Side-chain changes in a nanobody against a cyclic nucleotide-binding domain-containing protein

The target was a cyclic nucleotide-binding domain-containing protein from Gammaproteobacteria.

Target sequence: MTKLLENLYMFRGLSAADLSRIEAIAELESYSSGDLIFRQNDAADAFFVIQHGTVNIELDEEGDTGGHIAVATLGTGSHFGEMGFIDNQPRSASAIAASYSDILRIGYSAMKEVLESDSELSIHVYQQLARFLCSRLRLTTLDLRYERSQNLGHL

Starting nanobody, numbered sequentially rather than by an antibody scheme: QVQLVESGGRLVQTGGSLRLSCAASGDIDSIDISGWFRQAPGKEREFVAAILRIAPMMYYADSVAGRFTISRDNAKNTVALQMNSLKPEDTAIYYCAAVAVGKGGELYDYWGQGTQVTVSS

Here is the predicted structure of the unmutated complex.
């Protein structure tokens, strides 16, 4: 557990004491292939760290019953479900275990209590989350620009 | 500056598998996103897959999802594309590409020379 957390981008470089505080609030959950971790539009109250396994992020297709659009695949050492920690919005997508997975659950309220007690830790964690989201936004911008080029080609 | 070199492209039968590799050198710590694109004859270059450097978070084009897997080996500074259940429509030149932090303006800053993959009936 400790080695997993210290290798996460958002926790890299934290002291052993800070890592122990975060470990104390983490809860291990095991999932079988196909298990739903959370559904799009659910209220969000925790984020997750993949200790071992694979998770697919999916969107429900509008207008189609039972259809899903794969958005991303997450592997061991990745985190997900953190957007609601930042912006307090419902789940933007569904998360589904794609294989047997051991996943750490970290509740938003418990994590906020840890961060409120230490301004330096709080700044570090939010800066790393912001950098991660910048990388995701950059990739989304690349996809959008490609899609616009293809749509113009239809005219 | 970053240099990217692809390898592993060859002729394979429909239904076969192939693994491509992309070795990165130079200022590799600046790389934010690594990806694969492909271009078939007479068609525009299209996105295949991408992986973030920060975390094992992977993105796939719909046409390859479930068949292709992108992965990163940080010890060797390589990015791989495992291609399974290959179809004739996967025939293309495959390009490794990377986005560097701080370059600005361009979507993918660095490109390899490409490696040919041919899938026969």
């Amino acid at each position: 557990m400790t080695k997993l957390l210290e290798n996460l981008y958002m926790f890299r470089g934290l002291s052993a004491a800070d890592l122990s505080r975060i470990e104390a609030i983490a809860e291990l959950e095991s999932y079988s292939s196909g298990d739903l971790i959370f559904r799009q539009n659910d209220a969000a109250d925790a984020f997750f760290v993949i200790q071992h396994g694979t998770v697919n992020i999916e969107l429900d297709e509008e207008g189609d019953t039972g259809g899903h659009i794969a958005v991303a695949t997450l592997g061991t050492g990745s985190h997900f479900g953190e957007m609601g920690f930042i912006d307090n919005q419902p789940r933007s997508a569904s998360a589904i275990a794609a294989s047997y997975s051991d996943i750490l659950r970290i509740g938003y309220s418990a994590m906020k209590e840890v961060l409120e007690s230490d301004s330096e830790l709080s700044i570090h964690v939010y800066q790393q989350l912001a950098r991660f989201l910048c990388s995701r936004l950059r990739l989304t911008t690349l996809d959008l620009r490609y899609e616009r080029s293809q749509n113009l080609g239809h005219l | 500056q970053v240099q990217l070199v692809e390898s592993g492209g060859r002729l394979v039968q429909t239904g076969g598998s192939l693994r491509l590799s992309c070795a990165a050198s130079g200022d590799i710590d600046s790389i934010d996103i690594s990806g694969w694109f492909r271009q078939a004859p007479g068609k525009e270059r299209e996105f295949v897959a991408a992986i973030l450097r920060i975390a094992p978070m992977m993105y796939y084009a719909d046409s390859v999802a479930g068949r292709f897997t992108i992965s990163r080996d940080n010890a060797k500074n390589t990015v791989a594309l495992q291609m399974n259940s290959l179809k004739p429509e996967d025939t293309a030149i495959y390009y490794c590409a990377a986005v560097a932090v701080g370059k600005g303006g361009e979507l993918y800053d660095y490109w390899g020379q490409g490696t040919q993959v041919t899938v026969s009936s």

All structures and outcomes here were computed predictions, not measurements.

The first variant changed the starting binder by Ile33Arg, in CDR1, where isoleucine lay against target Arg138 and Leu139. The predicted result was a large decrease in binding, so the starting design remained the incumbent, the one to beat. No reliable pose emerged, but a positive charge probably fit poorly beside an arginine and a leucine.

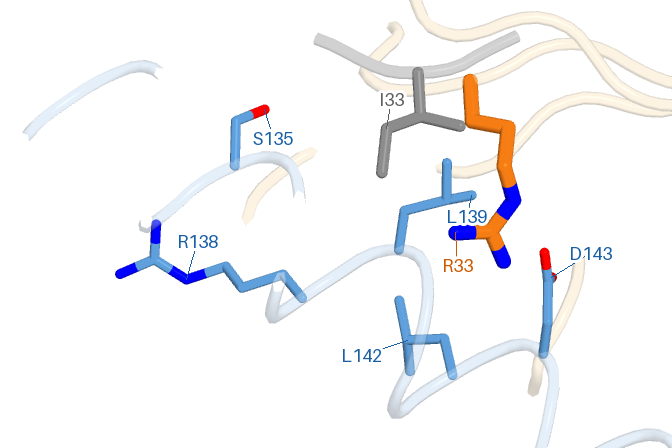
Ile33Arg, with the old side chain gray, the new one orange and target residues, including Arg138 and Leu139, blue. These views use one predicted model apiece and draw its polar contacts as dashes; the description keeps to bonds found in a majority of the models.

Met58Ile altered a CDR2 residue that rested on Thr73, in a target strand, and hydrogen-bonded to it backbone to backbone. With this change, we saw much looser predicted binding. The variant could not be placed with confidence; perhaps branched isoleucine could not follow the strand as flexible methionine did.

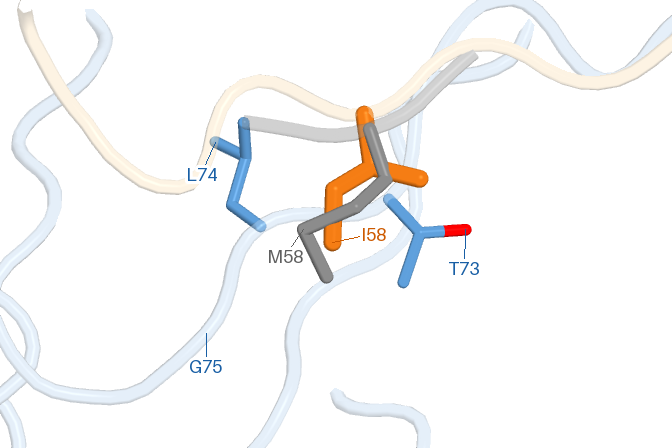
Met58Ile, laid onto the earlier pose beside target Thr73, Leu74 and Gly75.

Pro56Ser replaced a CDR2 proline that nestled against target Gly75, Gly77 and Ser78 and shared a backbone hydrogen bond with Gly75. The binder's modelled hold became looser. Serine kept the Gly75 contacts and made a backbone hydrogen bond to Ser78, but packing on Gly77 and Ser78 disappeared, as did that of binder Tyr59 on target Ala72. The ring's shape seemed to matter.

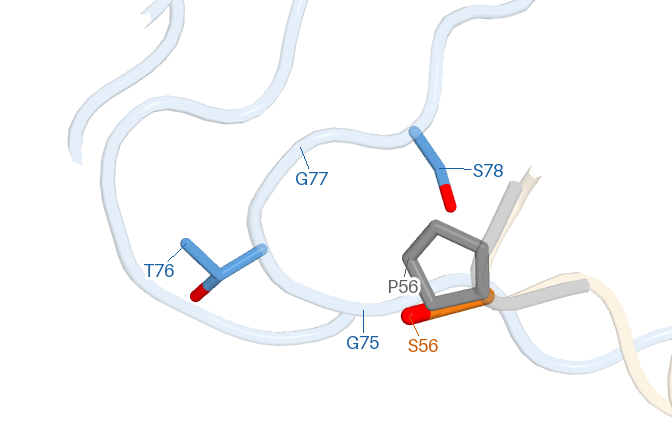
Pro56Ser beside target Gly75, Thr76, Gly77 and Ser78.

Ile54Ser, also in CDR2, changed a residue touching target Tyr9 and Phe132. For predicted binding, it was harmful. The pose was uncertain, though small, polar serine would presumably cover these aromatic rings poorly.

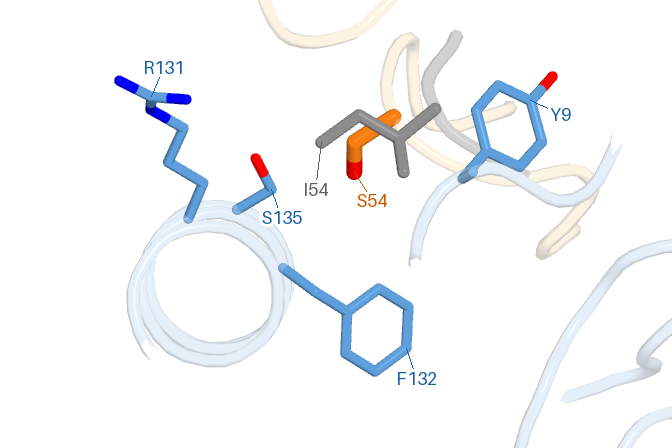
Ile54Ser near target Tyr9, Arg131, Phe132 and Ser135.

Met58His returned to the methionine lying on target Thr73. The computed effect was a decrease in binding. No dependable structure showed why, but a rigid, polar ring may have been a poor substitute for a pliable chain.

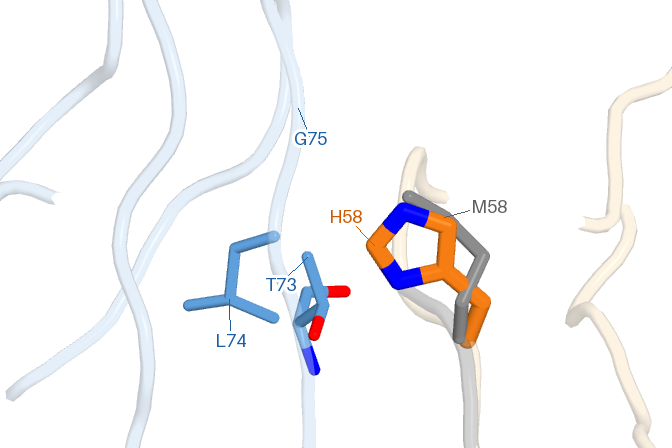
Met58His, laid onto the earlier pose beside target Thr73, Leu74 and Gly75.

Met57Thr and Met58Gly came together. Binder Met57 touched target Ala72, Leu74, Phe132 and Arg136, spanning strand and helix, while Met58 paired with target Thr73. With both introduced, we saw far looser modelled binding. The pose was unresolved. Shortening both side chains probably removed packing, though their separate effects could not be told apart.

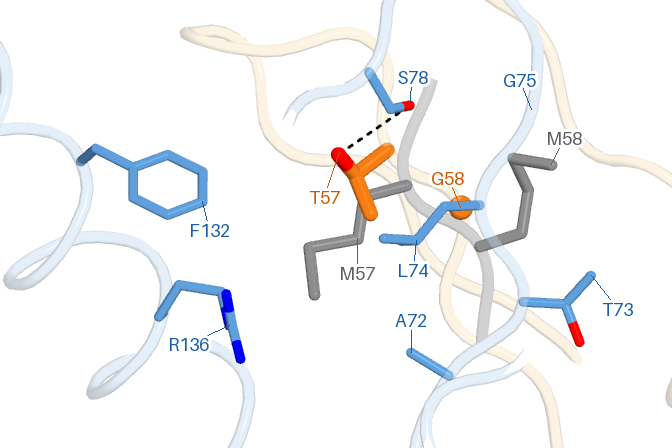
Met57Thr and Met58Gly near target Ala72, Thr73, Leu74, Phe132 and Arg136.

Leu107Ile changed a CDR3 residue that leaned on target Arg145. The predicted hold was about the same, and the incumbent stayed. Isoleucine lay against target Arg138 instead, apparently an even trade.

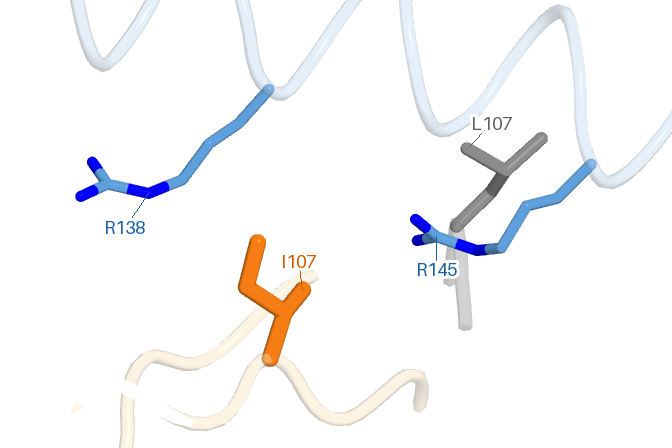
Leu107Ile near target Arg138 and Arg145, with the old binder laid onto the new pose.

Gly105Pro replaced a CDR3 glycine that only grazed target Arg145. For computed binding, it was essentially inconsequential and was not kept. Proline made a backbone hydrogen bond to Arg145, showing that an added contact need not improve a design.

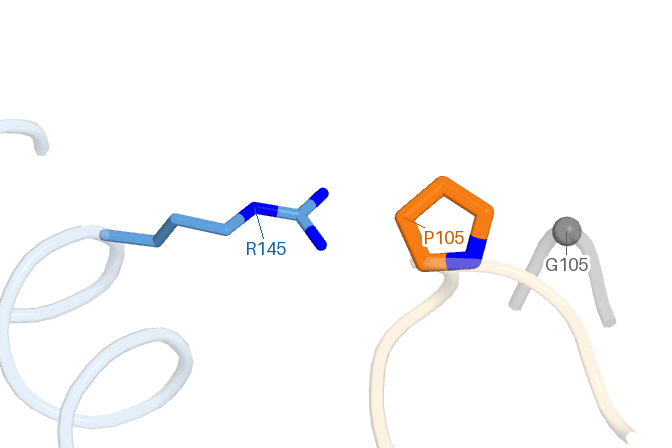
Gly105Pro near target Arg145, with the old binder laid onto the new pose.

Leu107Gln revisited the leucine on target Arg145. The prediction was an increase in binding, and this variant became the incumbent. Glutamine merely brushed target Leu142, but neighboring binder Glu106 gained a backbone hydrogen bond to Arg145. A polar residue may have let the loop settle better than leucine or isoleucine did, although its own contacts did not explain the gain.

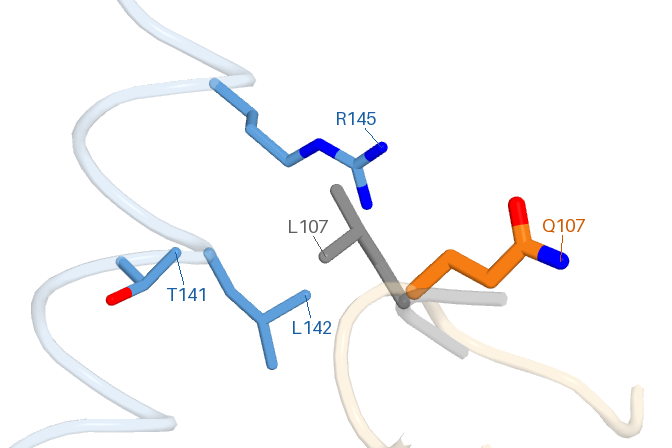
Leu107Gln near target Thr141, Leu142 and Arg145.

Met58Phe, made on this new incumbent, put an aromatic ring in place of the methionine on target Thr73. We saw much looser predicted binding. The backbone hydrogen bond survived, but packing on Thr73 was lost, along with that of binder Pro56 on target Gly75. Taken with isoleucine and histidine, this suggested a need for methionine's shape beyond simple hydrophobicity.

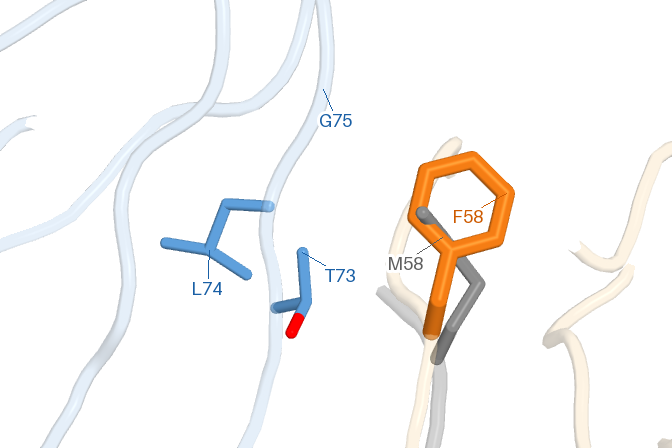
Met58Phe beside target Thr73, Leu74 and Gly75.

Leu52His altered a CDR2 leucine seated against the target's helical Ser135, Arg136 and Leu139. The modelled hold became far looser. No trustworthy pose was found; histidine was plausibly too polar, or the wrong shape, for this spot.

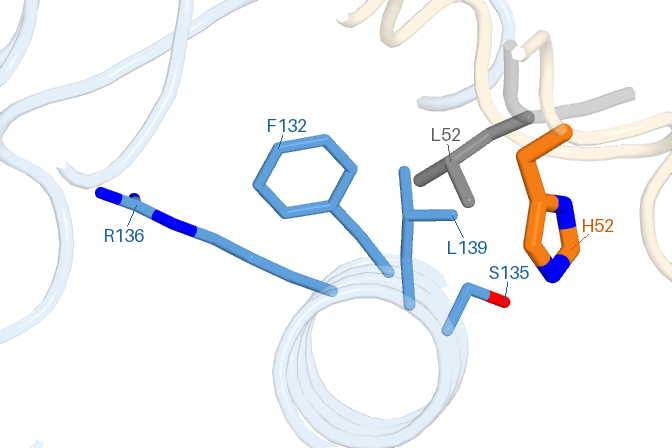
Leu52His near target Phe132, Ser135, Arg136 and Leu139.

Ile54Leu was paired with Glu106Asp. In the incumbent, Ile54 touched target Tyr9, Arg131 and Phe132, and Glu106 had its backbone bond to target Arg145. For predicted binding, the pair made little difference and was dropped. Leucine retained Tyr9 and Arg131 but not Phe132, aspartate only skimmed target Leu142 and Arg145, and binder Val99 lost its packing on Leu142. Position 54 may have tolerated another hydrophobic residue, though the changes could have offset each other.

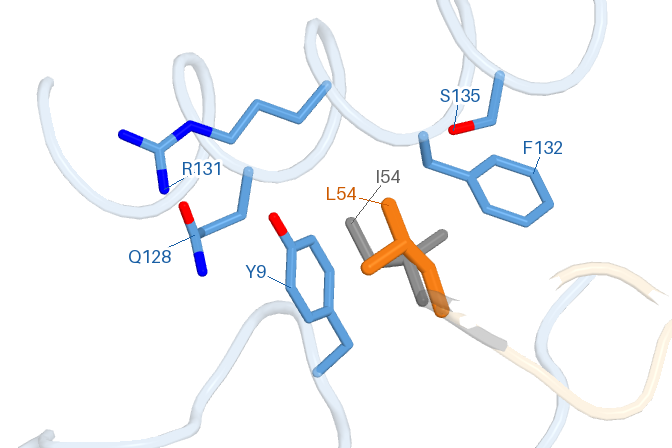
Ile54Leu near target Tyr9, Arg131 and Phe132.

Pro56Thr again replaced the proline against target Gly75, Gly77 and Ser78. The computed effect was a decrease in binding. Threonine preserved the Gly75 contacts, hydrogen-bonded to the backbone of target Thr76 and made a backbone bond to Ser78. As with serine, new hydrogen bonds apparently could not repay the loss of proline's packing or rigidity.

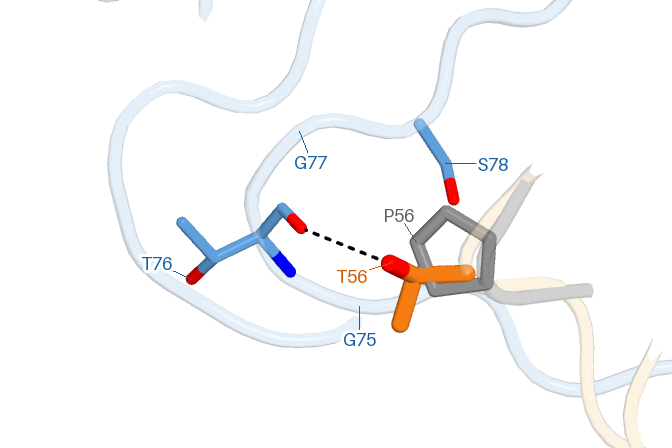
Pro56Thr beside target Gly75, Thr76, Gly77 and Ser78.

Tyr59Asn came with Asp109Asn. Tyr59, in CDR2, lay on target Val71 and Leu139, while Asp109, in CDR3, had no consistent target contact. With both introduced, we saw tighter predicted binding, and both passed into the incumbent. Asn59 still touched Leu139 and hydrogen-bonded to target Asp143, while binder Glu106 gained packing on target Thr141. The new bond was a plausible cause, but Asn109, though still without a steady contact, removed a negative charge and may have contributed.

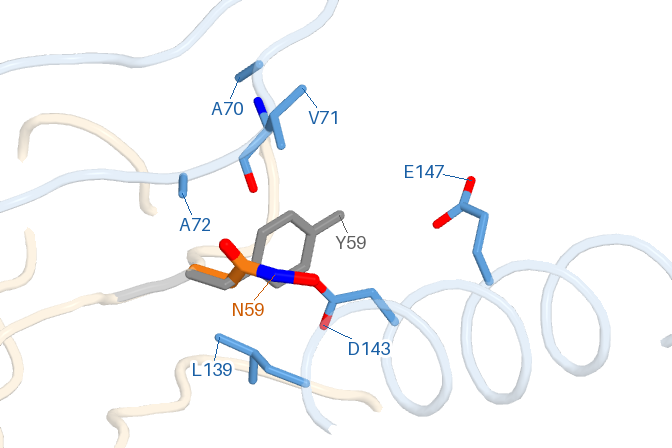
Tyr59Asn near target Val71, Leu139 and Asp143.

Asp32Phe changed a CDR1 aspartate that sat against target Ser135 and Arg138, hydrogen-bonding to the former and forming a salt bridge with the latter. The expected hold became looser. Phenylalanine kept only the packing on Arg138; binder Ile33 lost contact with that arginine, and binder Ile54 with target Phe132. Binder Glu106 gained a salt bridge to Arg138, which seemingly did not compensate.

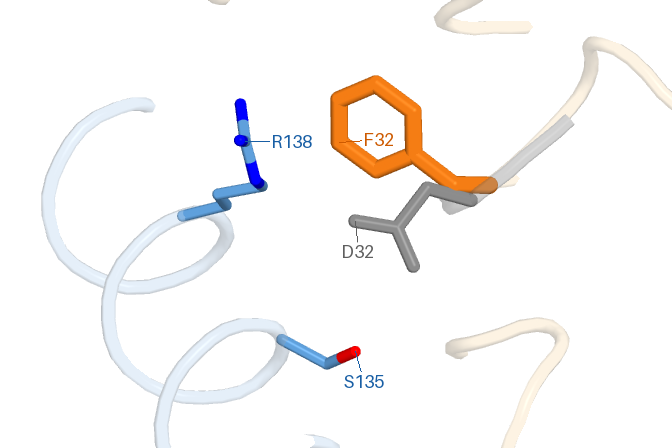
Asp32Phe beside target Ser135 and Arg138.

Val99Leu lengthened a CDR3 side chain that touched target Leu142. For modelled binding, it was beneficial and was kept. Leucine still met Leu142. Binder Glu106 gave up its backbone bond to target Arg145 and settled against target Arg138, while binder Gln107 now lay along Arg145 and hydrogen-bonded to it. The larger residue may have helped by repositioning the loop.

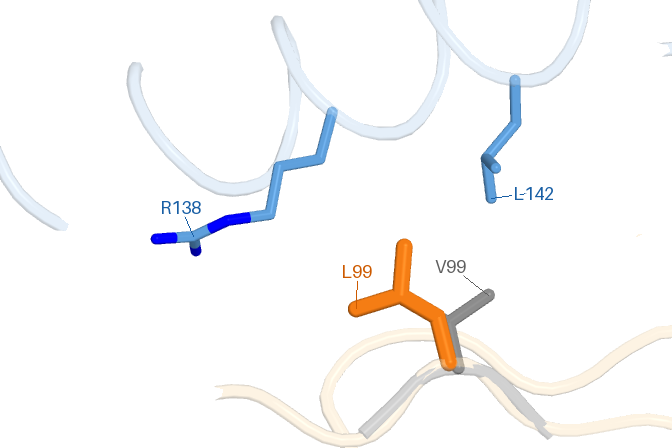
Val99Leu near target Arg138 and Leu142.

The best design overall carried Tyr59Asn, Val99Leu, Leu107Gln and Asp109Asn. It was predicted to bind far better than the start, with a confidently modelled interface.

Final sequence: QVQLVESGGRLVQTGGSLRLSCAASGDIDSIDISGWFRQAPGKEREFVAAILRIAPMMNYADSVAGRFTISRDNAKNTVALQMNSLKPEDTAIYYCAALAVGKGGEQYNYWGQGTQVTVSS

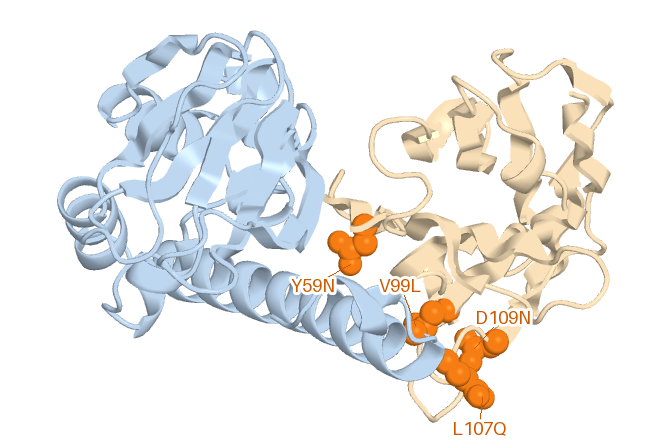
The final complex, with the target pale blue, the binder pale orange and side chains that differ from the start as orange spheres.

For this target, the predictions favored preserving the nonpolar core of CDR2: leucine at 52 against target Ser135 and Leu139, a hydrophobic residue at 54 near target Tyr9 and Phe132, and proline at 56 against target Gly75, Gly77 and Ser78. They also favored methionines at 57 and 58 along the target strand, though 57 was never changed alone. In CDR1, they preferred aspartate at 32 and isoleucine at 33, both facing target Arg138.

Predicted gains came from leucine at 99 on target Leu142, glutamine at 107 near target Arg145, and asparagine at 59 by target Asp143, tested only alongside asparagine at 109. The computed results argued against arginine at 33, histidine at 52, serine at 54, an aromatic ring in place of the charge at 32, branched or ring-shaped side chains at 58, and trading the proline's close fit for extra hydrogen bonds.